# Fitting a minibinder to an anti-sigma factor antagonist

The surface this binder covers is mostly helical: a greasy patch of leucines, methionines and alanines, bordered by two positively charged arginines. It belongs to an anti-sigma factor antagonist from Desulfovibrionaceae, and the binder is a 70-residue helical protein. Every structure and binding effect here is a model's prediction, with no experiment behind it.

Target: MQAGLELVTEKRGQAIVLHPMGRLDNATATAFQQGVERVLAMGETRIVVDLAGLEYISSAGMRALLALAMQLRSRPQGAVAFARPAGMVQDVLKLAGFHQMFTIHATLEDALQG

Starting binder: MSKSKLSEAEEIFVEEMAKFFSQQVNKLIKNNPSAEDNKMEMMESFVEFFGENEEEKERLREYIKEFLAQ

The two are predicted to dock like this:
């Protein structure tokens, strides 16, 4: 069936902002990873993931976010930040310990300044 | 019964996850030494959430303990 994820990208200053919209789950995690790979192939090293449009995330989705972070941390000057989780997504991030491993910002503006 | 059945690629990914987690924990402890009292609890939460099955979880624990012992 059709994927329930739309990934919008935009450049803001020296960062690329990723806006996953919809569901990040077993059915959509591969498409998300492919979109990320295209962005990383452009040579960008500073990524902000805006979670405001994400309605649902599964453990497979969390592994995809972790994989992105690991790829960036392995690069010189690589950096990842997450912004604006809400609802169940915020709960899942906390359960997984994401707040201990990453900087998670309440606003997109704060994520872009760090 | 359940022995390591991870492919070489899966084993590498699991080791990389463990390394990443351990590096974050070590940074946290460096900045807040009292966090060391919680490092095993943090490991278990990470393993339970990110391990896809019991074999992968066992491997994660082994790698994390190894990396944290350094």
């Amino acid at each position: 069936m059709q994927a329930g994820l739309e990934l919008v990208t935009e450049k803001r200053g020296q960062a690329i902002v990723l806006h996953p919209m919809g569901r990040l789950d077993n059915a959509t995690a591969t498409a998300f990873q492919q979109g990320v790979e295209r962005v990383l192939a452009m040579g960008e090293t500073r990524i902000v993931v805006d979670l405001a449009g994400l309605e649902y995330i599964s453990s497979a989705g969390m592994r995809a976010l972790l994989a992105l972070a690991m790829q960036l941390r392995s690069r010189p000057q690589g950096a990842v930040a997450f912004a604006r989780p809400a609802g169940m997504v915020q709960d899942v991030l906390k359960l997984a310990g994401f707040h201990q491993m990453f900087t998670i910002h309440a606003t997109l503006e704060d994520a872009l300044q760090g | 019964m359940s022995k390591s059945k991870l492919s070489e690629a899966e084993e590498i990914f699991v080791e990389e996850m463990a390394k990443f987690f351990s590096q974050q924990v070590n940074k946290l402890i460096k900045n807040n030494p009292s966090a060391e009292d919680n490092k095993m609890e943090m490991m278990e939460s990470f393993v339970e959430f990110f391990g896809e099955n019991e074999e992968e979880k066992e491997r994660l624990r082994e790698y994390i303990k190894e990396f944290l012992a350094q």

Each step edits the current lead, the best design so far, and is judged against it. Edited residues always belong to the binder.

## Step 1: Met17Val, Lys27Gly, Phe49Leu

On the binder's first helix, Met17 touches target Arg63, Leu66 and Met70, while Lys27 sits near the like-charged Arg73. On the second, Phe49 covers target Ser59, Met62, Val92, Leu95 and Ala96.

Computed binding goes down, and no reliable pose emerges. Smaller side chains may leave gaps, and glycine may loosen the helix.

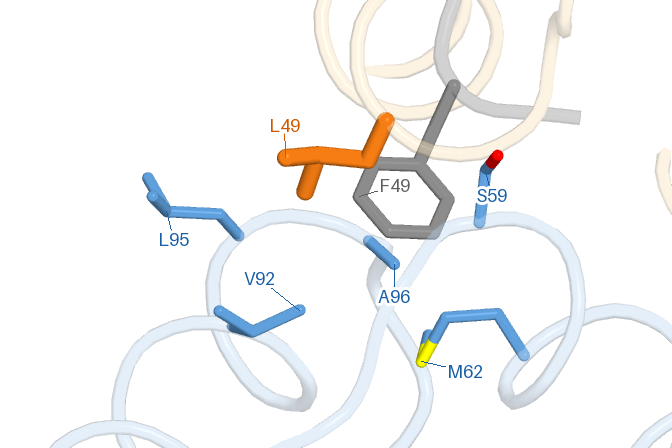
Phe49Leu beside target Met62, Val92 and Leu95, with the old side chain gray, the new one orange and the target's residues blue. In every panel, a dashed line is a polar contact in that particular model; only those that persist from model to model count as bonds in the text.

## Step 2: Met17Arg, Phe20Trp, Gln24Leu, Gly51Lys

Met17 and Phe20 share target Leu66 and Met70, with Phe20 also reaching Ala69, Arg73 and Phe102. Gln24 hydrogen-bonds to target Arg73, and the loop residue Gly51 grazes Arg63.

Computed binding falls sharply. The model cannot place this variant with confidence, perhaps because two new positive charges would face target Arg63.

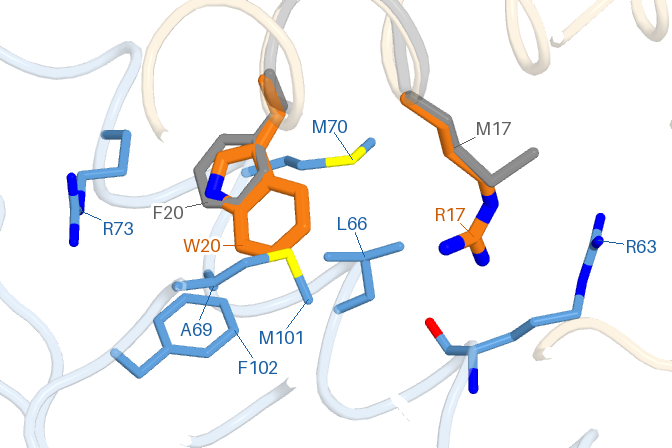
Phe20Trp and Met17Arg overlaid on the lead's pose, near target Arg63, Leu66 and Met70.

## Step 3: Phe20Ala, Lys27Asp, Phe46Arg, Phe49Tyr

Phe20, Phe46 and Phe49 all lie on the greasy patch, Phe46 against target Leu66 and Met101. Lys27 neighbors target Arg73.

Computed binding goes down, leaving the pose uncertain. Removing one ring and replacing another with a charge plausibly costs hydrophobic packing.

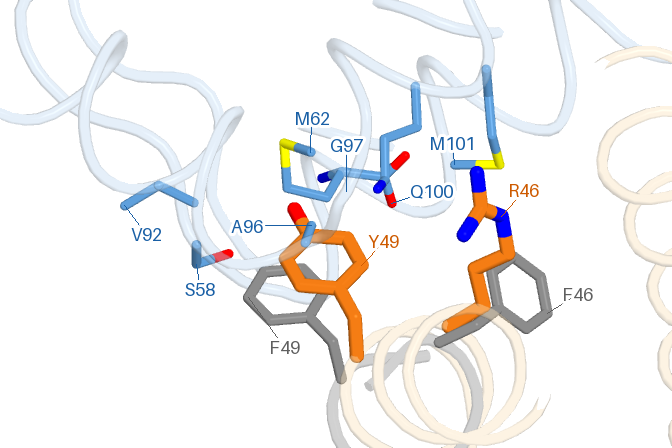
Phe49Tyr and Phe46Arg overlaid on the lead's pose, near target Met62, Ala96 and Met101.

## Step 4: Met42His

Met42, on the second helix, rests against target Gln100.

This lone edit lowers computed binding. There is no dependable pose to inspect, but a rigid ring may fit here less well than a flexible chain.

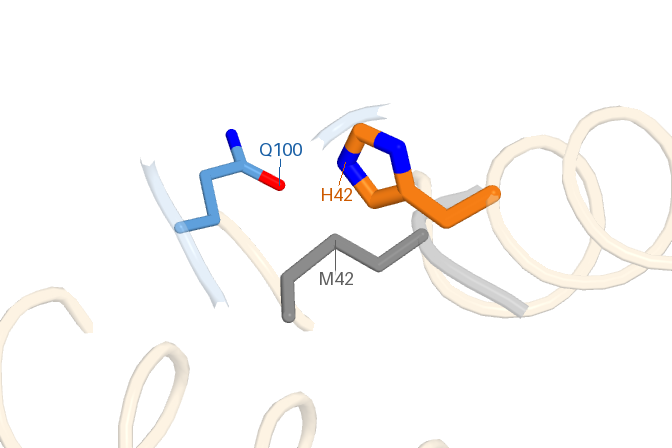
Met42His next to target Gln100.

## Step 5: Phe21Tyr, Gln24Asp, Phe46Trp, Glu52Asp

Phe21 brushes target Met101, which Gln24 and Phe46 also touch. Glu52, in a loop, forms a salt bridge with target Arg63.

Down goes computed binding, by a wide margin, with no settled pose. Tryptophan may crowd the patch, and the shorter Asp52 may not reach the arginine.

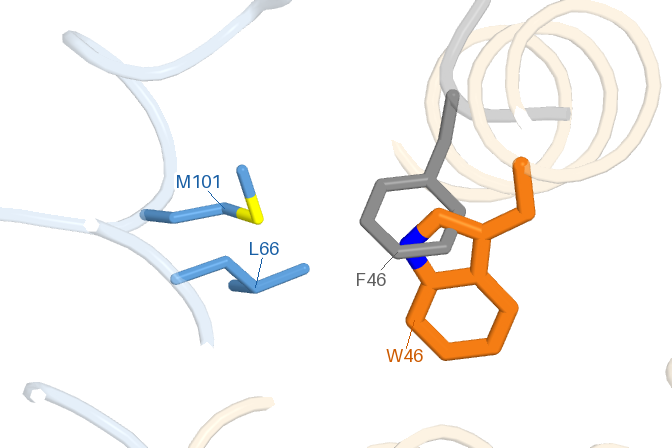
Phe46Trp overlaid on the lead's pose, beside target Leu66 and Met101.

## Step 6: Glu16Asp, Phe50Leu, Glu52Met

Glu16 only skims target Met70. Phe50 touches target Met62, Arg63, Leu66, Ala96, Phe98 and Met101, and its backbone hydrogen-bonds to Arg63, Glu52's partner.

Computed binding drops steeply, and the docking becomes unclear. Methionine cannot make Glu52's salt bridge, which is one possible cause.

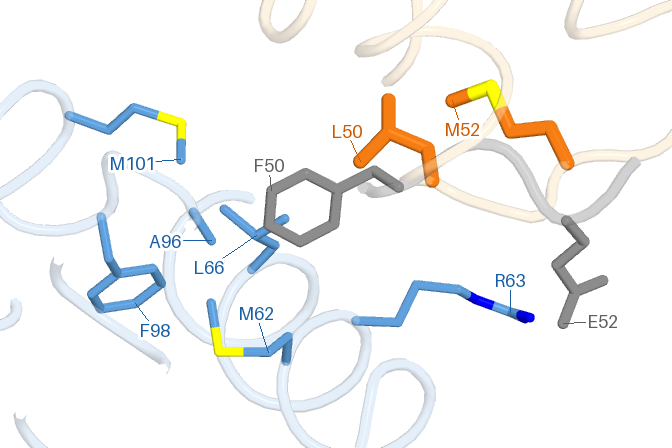
Phe50Leu and Glu52Met around target Met62, Arg63 and Leu66.

## Step 7: Phe20Ser, Phe21Trp, Lys27Ala, Phe50Gln

Phe20 and Phe50 flank target Leu66. Phe21 and Lys27 are more peripheral, near target Met101 and Arg73 respectively.

The result is a large fall in computed binding, without a trustworthy pose. Two polar replacements probably make poor partners for the greasy patch.

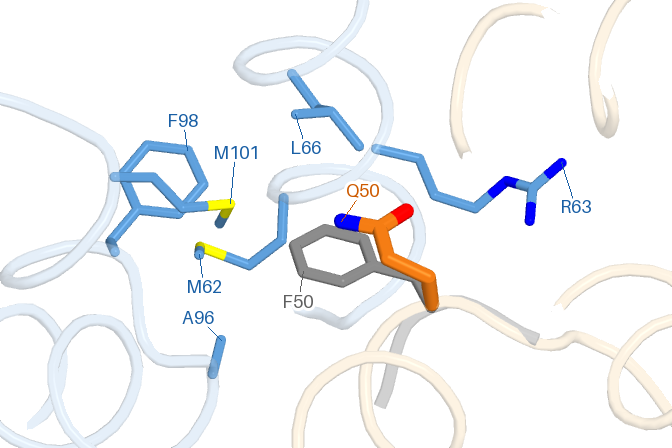
Phe50Gln overlaid on the lead's pose, among target Met62, Leu66 and Phe98.

## Step 8: Phe20Leu, Gln24Ala, Glu56Met

Phe20 and Gln24 both contact target Arg73. From the third helix, Glu56 makes a salt bridge with target Arg63.

Computed binding goes far down, and no convincing complex forms. Weakening the hold on both arginines at once may be responsible.

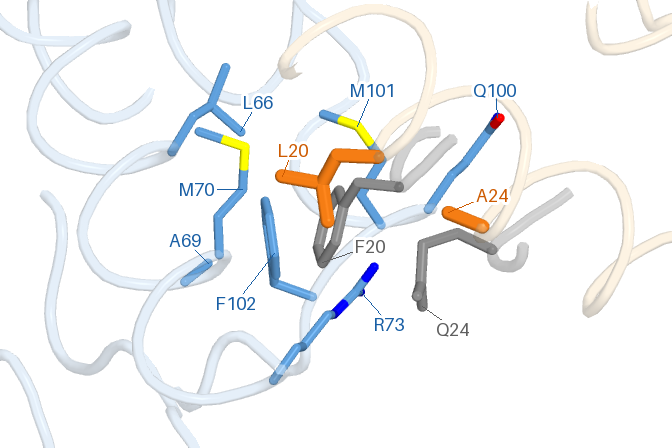
Phe20Leu and Gln24Ala near target Met70, Arg73 and Met101.

## Step 9: Phe13Trp, Phe20Leu, Phe21Val, Phe46Arg

Phe13, on the first helix, leans on target Arg63 and Met70. Phe20 and Phe46 meet target Leu66, while Phe21 lightly touches Met101.

Computed binding sinks heavily. The pose is unresolved, though a charge at 46 is again a suspect among the four edits.

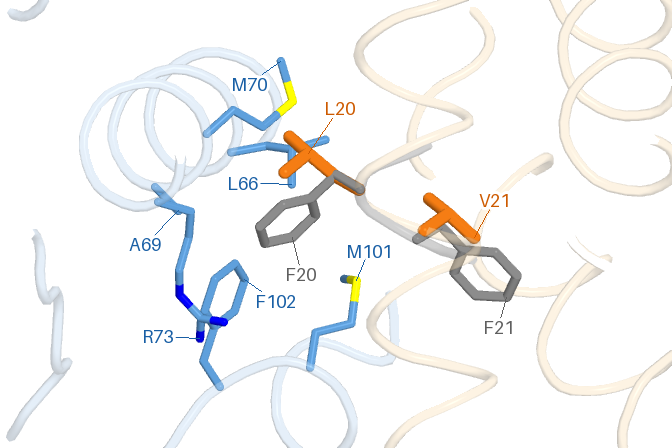
Phe20Leu and Phe21Val overlaid on the lead's pose, near target Leu66, Met70 and Met101.

## Step 10: Met17Leu

Met17 spans target Arg63, Leu66 and Met70.

Computed binding goes down, so the starting design remains the lead. With no firm pose, the contacts cannot explain why such a conservative swap hurts.

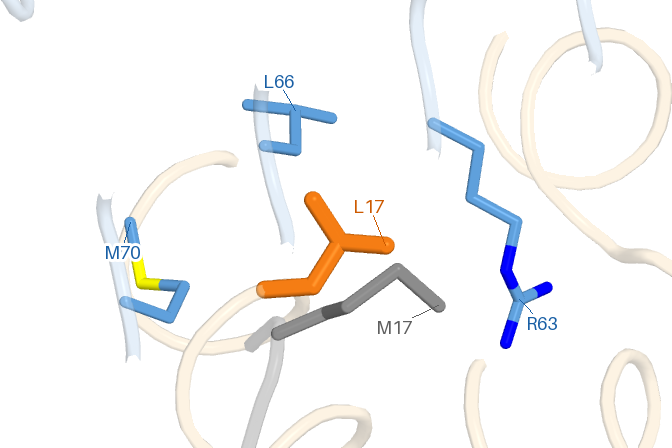
Met17Leu facing target Arg63, Leu66 and Met70.

## Step 11: Phe13Glu, Gln23Asp, Met42Gln, Phe50Ile

Phe13 lies against target Arg63 and Met70, and Gln23 has no lasting contact. Met42 meets target Gln100, while Phe50 reaches across the patch.

Computed binding goes up, and all four edits carry forward. Glu13 and Asp23 form salt bridges with target Arg63 and Arg73 respectively, and Gln42 hydrogen-bonds to Gln100. Ile50 keeps target Met62, Arg63 and the backbone hydrogen bond but loses the ring's other contacts. Binder Met17 also lets go of Met70. Better polar pairing likely outweighs the lost packing, though no single edit can be credited.

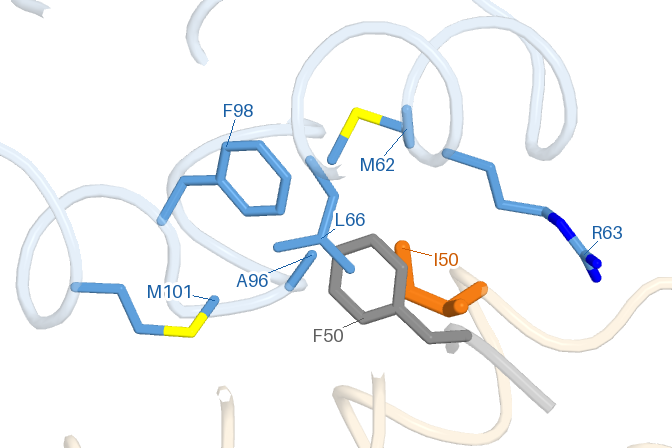
Phe50Ile beside target Met62, Arg63 and Leu66.

## Step 12: Gln24Phe, Lys27Arg, Phe49His

In the current lead, Gln24 touches only target Met101, Lys27 has no stable partner, and Phe49 covers target Val92, Leu95 and Ala96.

Computed binding rises, making this the new lead. Phe24 lies against target Gln100 and Met101. His49 keeps Leu95 and Ala96, and binder Ser45 gains a hydrogen bond to Leu95's backbone. Together these may offset Arg27's closeness to the like-charged target Arg73.

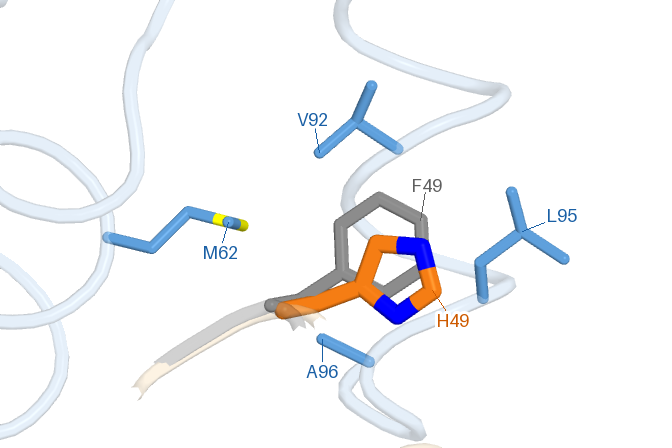
Phe49His near target Val92, Leu95 and Ala96.

## Step 13: Phe20Tyr, Phe24Lys, Glu52Ala, Glu56Gln

Phe20 touches target Leu66, Met70, Arg73 and Phe102, and Phe24 covers Gln100 and Met101. Both glutamates pair with target Arg63.

Computed binding plunges, and the model finds no clear pose. Neutralizing two of Arg63's partners is a likely contributor.

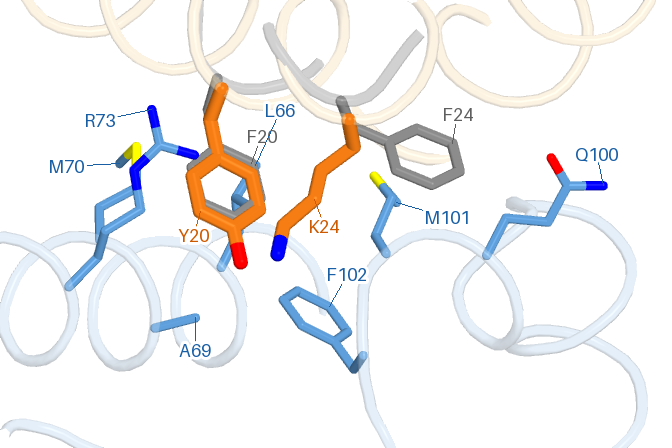
Phe20Tyr and Phe24Lys near target Met70, Arg73 and Met101.

## Step 14: Met17Leu

This repeats step 10's edit in the current lead, where Met17 touches target Arg63 and Leu66.

This time computed binding goes up, and the edit is kept. Leu17 holds the same partners, while binder Ile50 gains contact with target Leu66. Perhaps leucine fits now that position 17 no longer reaches Met70 and its neighbors are smaller. An edit's value can depend on its surroundings.

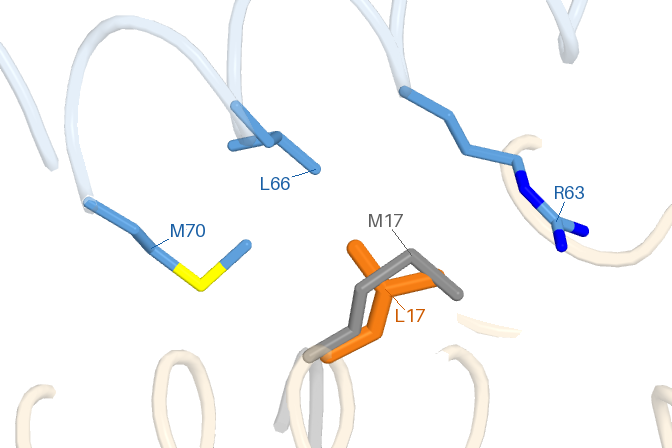
Met17Leu beside target Arg63, Leu66 and Met70.

## Step 15: Lys3Leu, Glu13Lys, Ile50Tyr

Lys3, in a loop, makes no regular target contact. Glu13 pairs with target Arg63, and Ile50 sits against Met62, Arg63 and Leu66.

Computed binding goes down sharply. Leu3 stays clear of the target. Tyr50 adds contacts with target Ala96 and Met101, including a hydrogen bond to Ala96's backbone, but binder Ser45 loses its hydrogen bond. Lys13 now faces target Arg63, and trading attraction for repulsion probably outweighs the extra packing.

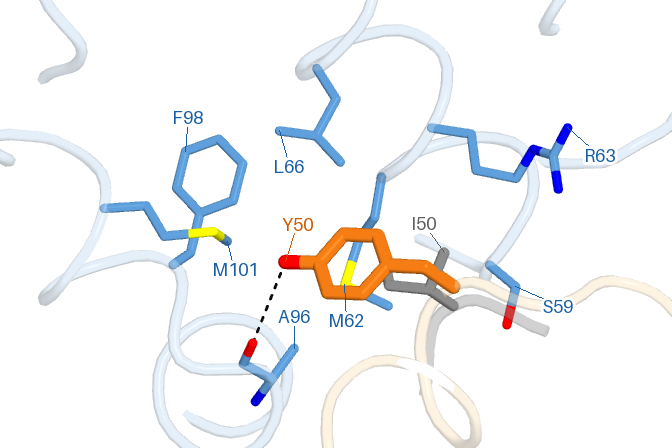
Ile50Tyr among target Arg63, Leu66, Ala96 and Met101.

## Step 16: Glu56Ala

Glu56 is one of three binder glutamates paired with target Arg63.

This edit alone sends computed binding far down and leaves the pose in doubt. The salt bridge seems important despite the other two, consistent with steps 8 and 13, which also removed this charge.

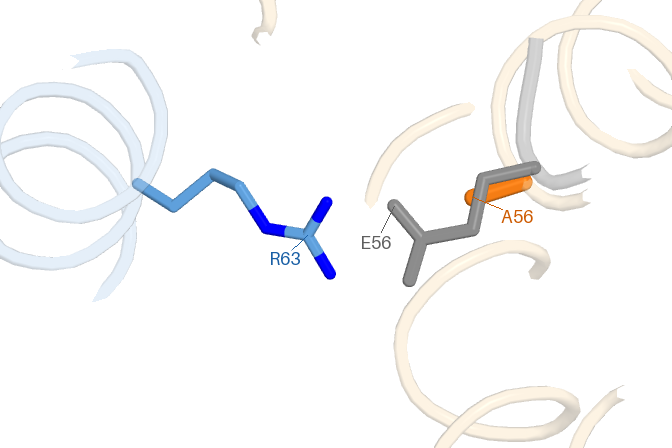
Glu56Ala overlaid on the lead's pose, next to target Arg63.

## What this target wants

The best design comes from step 14 and carries Phe13Glu, Met17Leu, Gln23Asp, Gln24Phe, Lys27Arg, Met42Gln, Phe49His and Phe50Ile. Its computed binding is far above the start's, and its interface is confidently modelled.

Final binder: MSKSKLSEAEEIEVEELAKFFSDFVNRLIKNNPSAEDNKMEQMESFVEHIGENEEEKERLREYIKEFLAQ

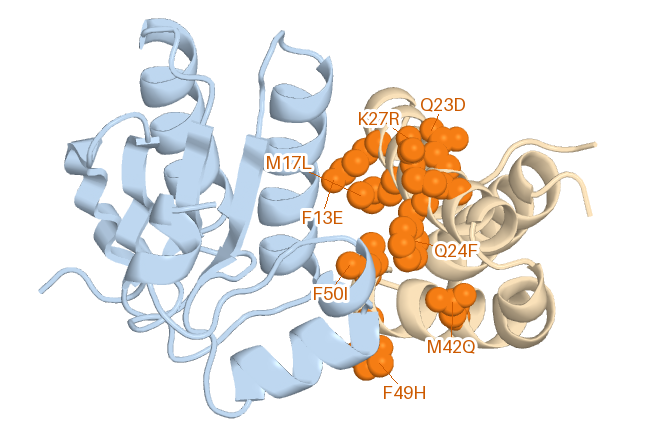
The final complex, with the target pale blue, the binder pale orange and side chains that differ from the start as orange spheres.

The predictions favor negative charge around target Arg63, supplied by binder Glu13, Glu52 and Glu56, with the clearest evidence for Glu56. Asp23's bridge to target Arg73 does not persist in the final model.

They also favor hydrophobic cover. Binder Leu17, Phe20, Phe46 and Ile50 surround target Leu66, and Phe20, Phe24 and Phe46 meet Met101. Polar side chains suit the edge: Gln42 bonds to target Gln100, Ser45 bonds to Leu95's backbone, and His49 rests on Leu95 and Ala96.

The modelled results argue against removing acids or adding positive charge near target Arg63, and against histidine at 42, at least in the starting design. Every variant replacing Phe20 or Phe46 also lost computed binding, though always alongside other edits, so keeping those rings is the cautious choice.